Scientist: How does a binder satisfy the backbone hydrogen bonds of an exposed strand while covering the greasy and charged side chains beside it? That is the problem on this antirestriction protein from Enterobacterales.

The target is: FRDSIPQWVALEPRVFGWMDRLCEDYCGGIWNLYTLNNGGAFMAPEPDDDDDETWVLFNAMNGNRAEMSPEAAGIAACLMTYSHHACRTECYAMTVHYYRLRDYALQHPECSAIMRIID

The starting 65-residue minibinder is: SKKEILEILFELMQQVRKMFENGEISPEEAEELFIMILDQMSEVSKQSEEEDGIFFKFRFEFPKQ

Predicted complex (target, then binder):
Amino acid sequence: FRDSIPQWVALEPRVFGWMDRLCEDYCGGIWNLYTLNNGGAFMAPEPDDDDDETWVLFNAMNGNRAEMSPEAAGIAACLMTYSHHACRTECYAMTVHYYRLRDYALQHPECSAIMRIID
Amino acid sequence: SKKEILEILFELMQQVRKMFENGEISPEEAEELFIMILDQMSEVSKQSEEEDGIFFKFRFEFPKQ
């Protein structure tokens, strides 16, 4: 039924779905939406009360495992979301957002972990 | 100001979610509107293609599905 499809209709539930898929222990919470100086955007979980928090991500499709901050995990989840949406719908805006976020991720301190997961 | 514009766009994004949940728009319309609003937020935030860093940050609670 249409009421059972809310997870499809907003970009946010797709990002949540990827986070749940990549990080087994993820269970929701507060998120931040970020806009970037290069015109990209991403969403990521806010750490509760520990700025040293790291999460273990595993991508079953490529077999890669990495530890990273909640911010980096959100970047990885958004990159997966943007690329799959662009492929599925041929949406130009999602393609643009994918490359802008990828450029940001390449300069991120946790670039190696992010790229390992999305490889 | 750009920050005030971004706050308005973020509020509009939340209203689109409510409209979909109330059955006022189709799933396809909701997705298109979210992407359009996100694209507008990005255009307001953009300094240059090469500029690094975060322009703005909005805190929200991610709903449980």
């Amino acid at each position: 039924f249409r009421d059972s499809i809310p997870q499809w209709v907003a970009l946010e539930p797709r990002v949540f779905g990827w986070m749940d898929r990549l990080c087994e222990d993820y269970c929701g919470g507060i998120w931040n939406l970020y806009t970037l100086n290069n015109g990209g955007a991403f969403m990521a979980p806010e750490p509760d009360d520990d700025d040293d928090e790291t999460w273990v991500l595993f991508n079953a499709m490529n077999g890669n495992r990495a530890e990273m901050s909640p911010e980096a995990a959100g970047i990885a989840a958004c990159l997966m979301t943007y690329s799959h949406h662009a492929c599925r719908t041929e949406c130009y805006a999602m393609t643009v957002h994918y490359y802008r976020l990828r450029d940001y991720a390449l300069q991120h301190p946790e670039c190696s972990a992010i790229m390992r997961i999305i490889d | 100001s750009k920050k005030e514009i971004l706050e308005i766009l973020f509020e509009l994004m939340q209203q689109v979610r409510k409209m979909f949940e109330n059955g006022e728009i189709s799933p396809e319309e909701a997705e298109e509107l979210f992407i359009m609003i996100l694209d507008q937020m990005s255009e307001v935030s953009k300094q240059s293609e090469e500029e690094d860093g975060i322009f703005f940050k909005f805190r929200f609670e991610f709903p449980k599905q």

Colleague: All structures and binding effects here are computed predictions, not laboratory measurements.

Scientist: Binder F10 touches target L33, R17 forms a salt bridge with target E12, and S48 bonds to target N37's backbone. Does F10V/R17H/S48L improve recognition?

Colleague: No, predicted recognition worsens greatly, with no reliable pose. Lost packing or charge pairing may contribute, but the replacements can't be separated.

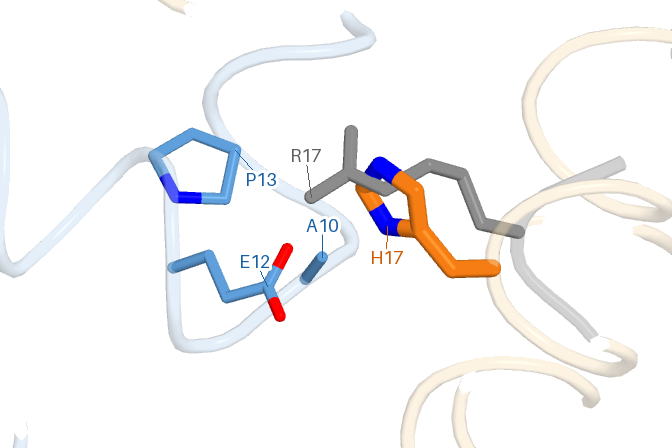
R17H overlaid on the earlier pose near target E12, with old side chain gray, new orange and target blue. In every panel, a dashed line is a polar contact in that particular model; the text goes by what most predictions agree on, which may be fewer bonds.

Scientist: Binder E61 only grazes target G29 and I30. Would E61P leave binding unaffected?

Colleague: No, predicted binding drops sharply, and placement becomes uncertain. Proline may distort the backbone just past the binder's strand.

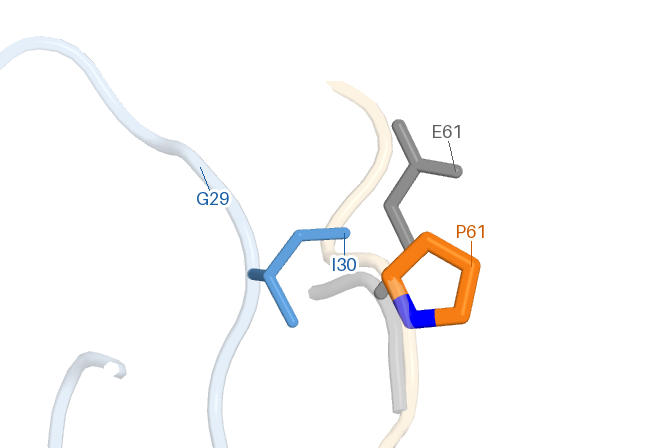
E61P beside target G29 and I30.

Scientist: Binder F20 touches target V9, E31 engages target H85 and R88, and F62 meets target F16, W31 and G29. What happens with F20L/E31Q/F62Y?

Colleague: Modelled binding gets weaker, without a dependable pose. Neutralizing E31's salt bridge is one possible cause.

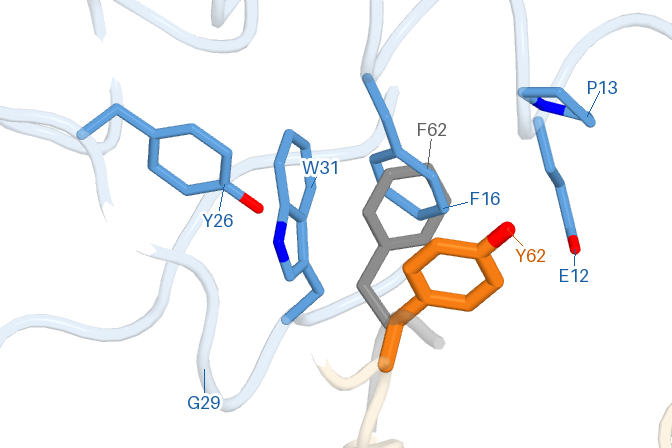
F62Y near target F16, G29 and W31.

Scientist: Binder D52's backbone bonds to target N37, while I54 rests against target Y34 and Y104. How does D52E/I54F affect the favorability of binding?

Colleague: It goes far down in the prediction. No trustworthy structure emerges to explain why.

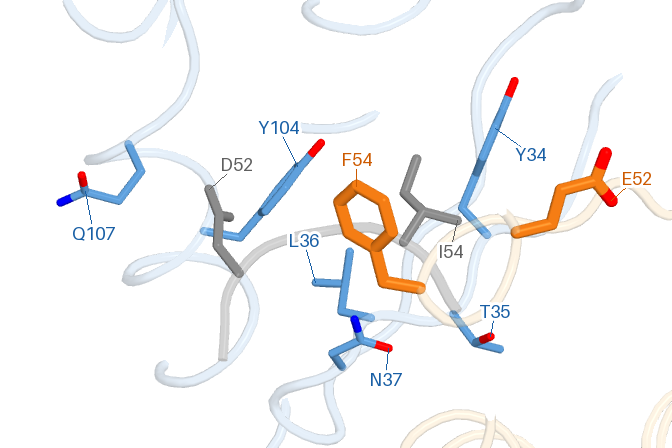
D52E/I54F near target Y34, N37 and Y104.

Scientist: Binder F55 pairs backbones with target T35 and touches target N37. True or false: F55K costs binding.

Colleague: True, the predicted loss is large, and the pose is unresolved. The aromatic ring may help support the binder's strand.

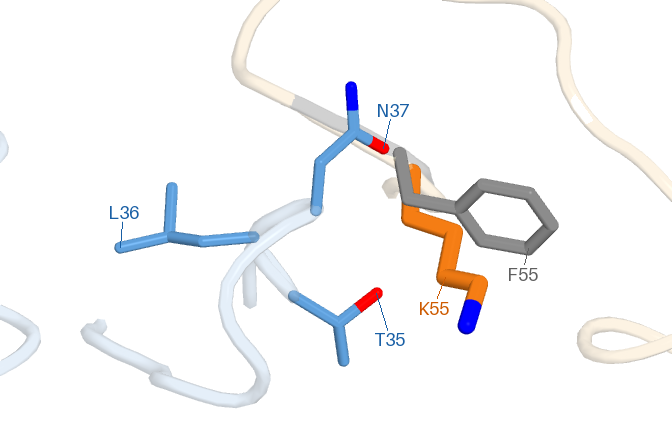
F55K beside target T35, L36 and N37.

Scientist: In the binder's second helix, A30 and E32 lack steady target contacts, and F34 touches target A10. Is A30S/E32R/F34W an upgrade?

Colleague: Yes, a predicted upgrade, so this candidate succeeds the start as the working design. W34 reaches target E12, P13 and M43, S30 brushes target E12, and R32 has no steady partner. The larger ring plausibly covers more surface, though its contribution isn't isolated.

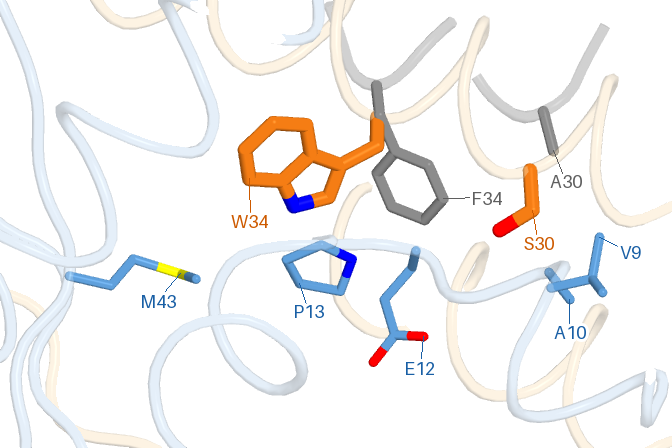
F34W and A30S near target E12, P13 and M43.

Scientist: Binder K46 touches target G39 and the similarly charged R100, while I54 touches target Y34. Does K46M/I54F improve recognition?

Colleague: No, predicted recognition is much worse. M46 meets target N38 and G39, and F54 meets target Y34, L36 and Y104, but binder Q47 loses its backbone bond to target N37. Disturbing that loop may outweigh relieving the repulsion.

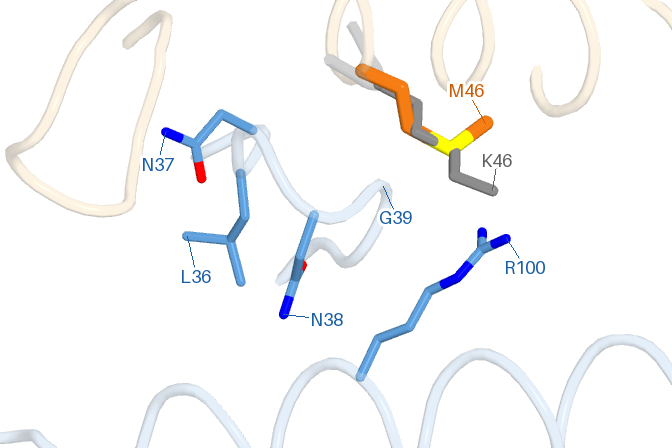
K46M near target N38, G39 and R100.

Scientist: Would I54F alone, changing that contact with target Y34, leave binding unaffected?

Colleague: No, expected binding falls steeply, with no settled pose. This replacement is harmful by itself, perhaps because the loop can't accommodate a ring.

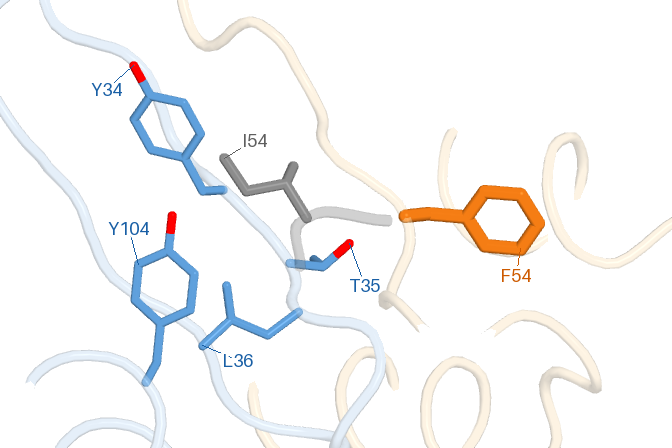
I54F overlaid on the earlier pose near target Y34 and Y104.

Scientist: Binder F62, in the tail, now touches target F16 and bonds to target G29's backbone. What happens with F62T?

Colleague: Predicted binding improves, and the working design takes T62. It keeps those contacts, touches target W31 and adds a hydrogen bond to target G29's backbone. A compact side chain may fit better here.

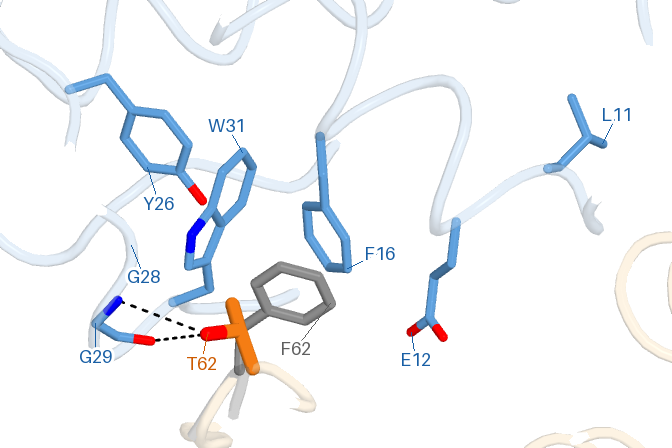
F62T near target F16, G29 and W31.

Scientist: Binder D39 hydrogen-bonds to target H97, and T62 holds the contacts just described. How does D39T/T62P affect the favorability of binding?

Colleague: It goes up in the prediction, and both carry forward. T39 still bonds to target H97. P62 stays against target F16 and W31 but gives up the G29 bonds, and binder E31 loses salt bridges to target R14 and R88. Proline may usefully stiffen the tail, but either replacement could be responsible.

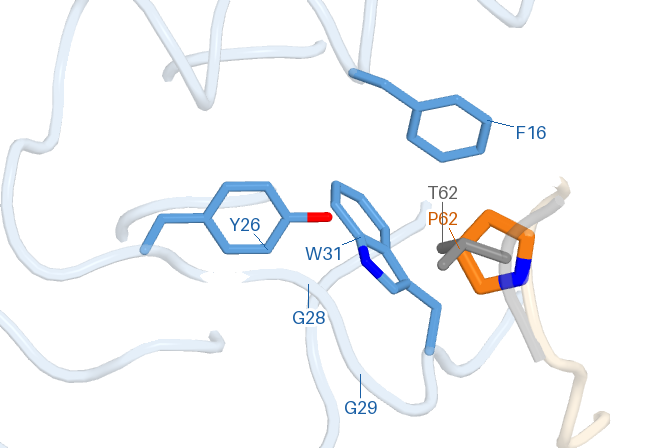
T62P near target F16, G29 and W31.

Scientist: Binder G53 pairs backbones with target N37. True or false: G53Y costs binding.

Colleague: True, much is predicted to be lost. Y53 keeps that bond and reaches target Y104 and Q107, but binder S48 loses its bond to target N37, and E49 its salt bridge to target R100. The loop's shape probably depends on glycine's flexibility.

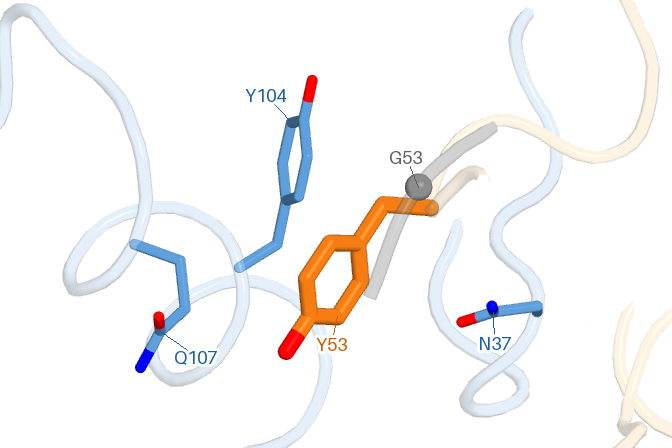
G53Y near target N37, Y104 and Q107.

Scientist: Binder W34 now contacts target L11, E12 and M43, while P62 contacts target F16 and W31. Is W34N/P62L an upgrade?

Colleague: No, it's a large predicted downgrade. L62 retains its packing and restores a backbone bond to target G29, but N34 merely skims target A10 and L11. Losing tryptophan's broad face is the likelier cause.

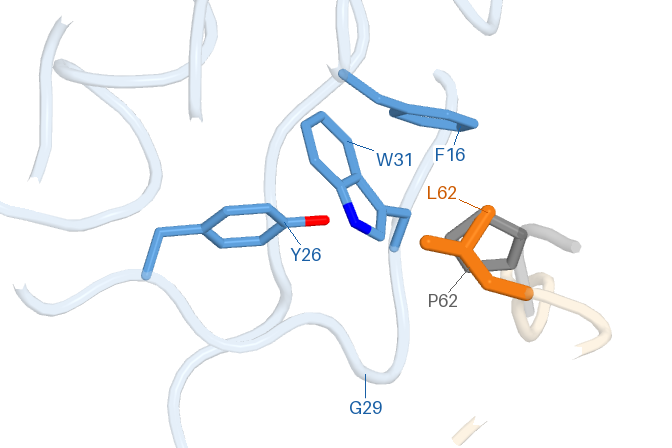
P62L near target F16, G29 and W31.

Scientist: Binder S42 bonds to target G39's backbone, I54 touches target Y34, and E61 touches target I30. Does S42D/I54W/E61T improve recognition?

Colleague: No, predicted recognition worsens greatly, and this candidate can't be placed reliably. Aspartate lacks serine's hydrogen-bond donor, and position 54 again carries a ring; either might matter.

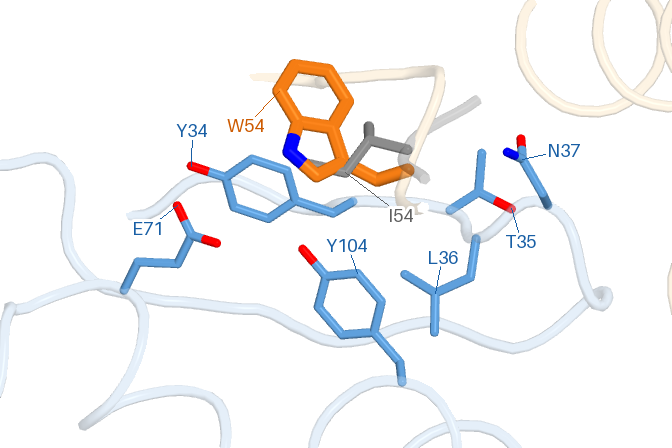
I54W near target Y34, L36 and Y104.

Scientist: Binder W34 covers target L11, E12 and M43, while F60 lies against target F16, W31, N32, L33 and M43. Would W34Y/F60K leave binding unaffected?

Colleague: No, computed binding drops heavily. Y34 keeps a hydrogen bond to target E12 but loses M43. K60 gains a salt bridge to target E12, yet stops packing against F16, W31 and N32. Charge pairing seems a poor substitute for that coverage.

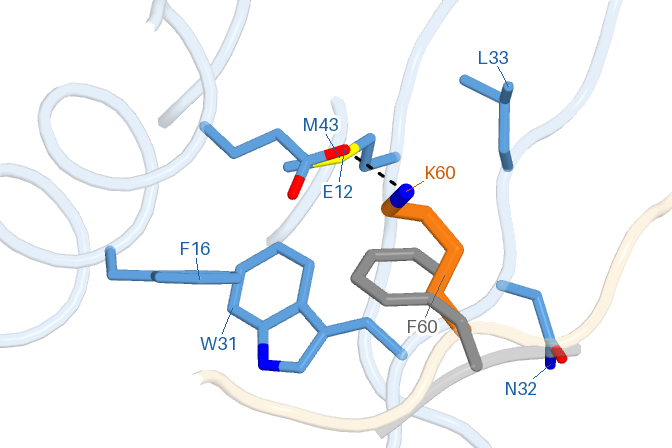
F60K near target E12, F16, W31 and M43.

Scientist: Binder S30 grazes target A10, T39 bonds to target H97, and Q65 brushes target Q7. What happens with S30L/T39Y/Q65E?

Colleague: Predicted binding gets far weaker, with no convincing pose. Tyrosine might crowd the target helix, but no contacts establish that.

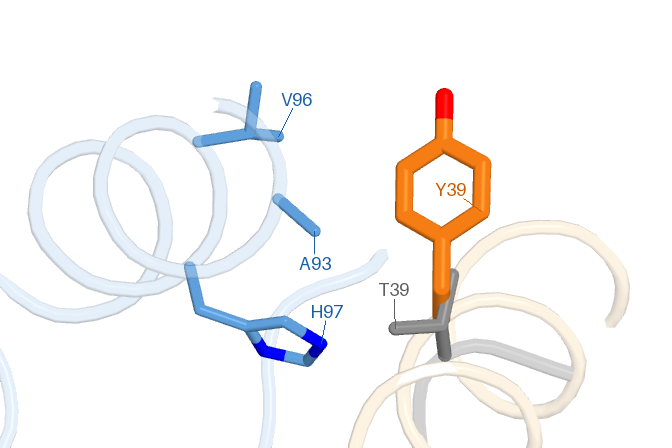
T39Y near target A93, V96 and H97.

Scientist: Binder F58 pairs backbones with target L33, and F60 with target W31, alongside its packing. How does F58W/F60S affect the favorability of binding?

Colleague: It is predicted to go far down. Both backbone pairings survive, but S60 loses the packing and W58 adds none. Strand pairing alone appears insufficient.

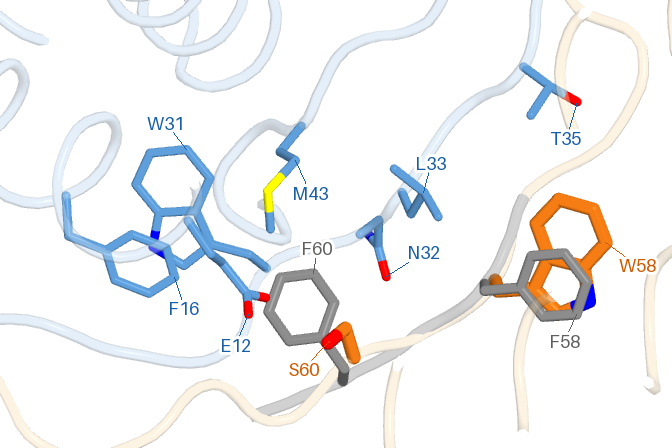
F58W/F60S near target W31, L33 and M43.

Scientist: Which candidate is best overall?

Colleague: The one carrying A30S/E32R/F34W/D39T/F62P, predicted to bind far better than the start: SKKEILEILFELMQQVRKMFENGEISPEESERLWIMILTQMSEVSKQSEEEDGIFFKFRFEPPKQ

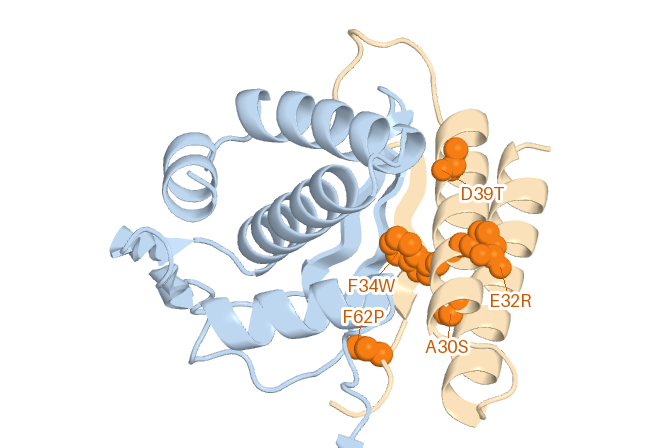
The final complex, target pale blue and binder pale orange, with side chains changed from the start as orange spheres.

Scientist: So what does this target want?

Colleague: The predictions favor a binder strand, F55 to F60, paired with target W31, L33 and T35, keeping phenylalanine at both ends. The preceding loop should hold target N37 through its backbone, with glycine at 53 and isoleucine at 54.

On the binder's second helix, they favor a broad aromatic at 34 against target L11, E12 and M43, and small hydrogen-bonding residues at 39 and 42, although that evidence, like F60's, comes from combined replacements. Binder position 62 suits a compact residue against target F16 and W31.

They argue against rings at binder positions 53 and 54, lysine at 55, proline at 61, and probably polar replacements at 60 or smaller side chains at 34.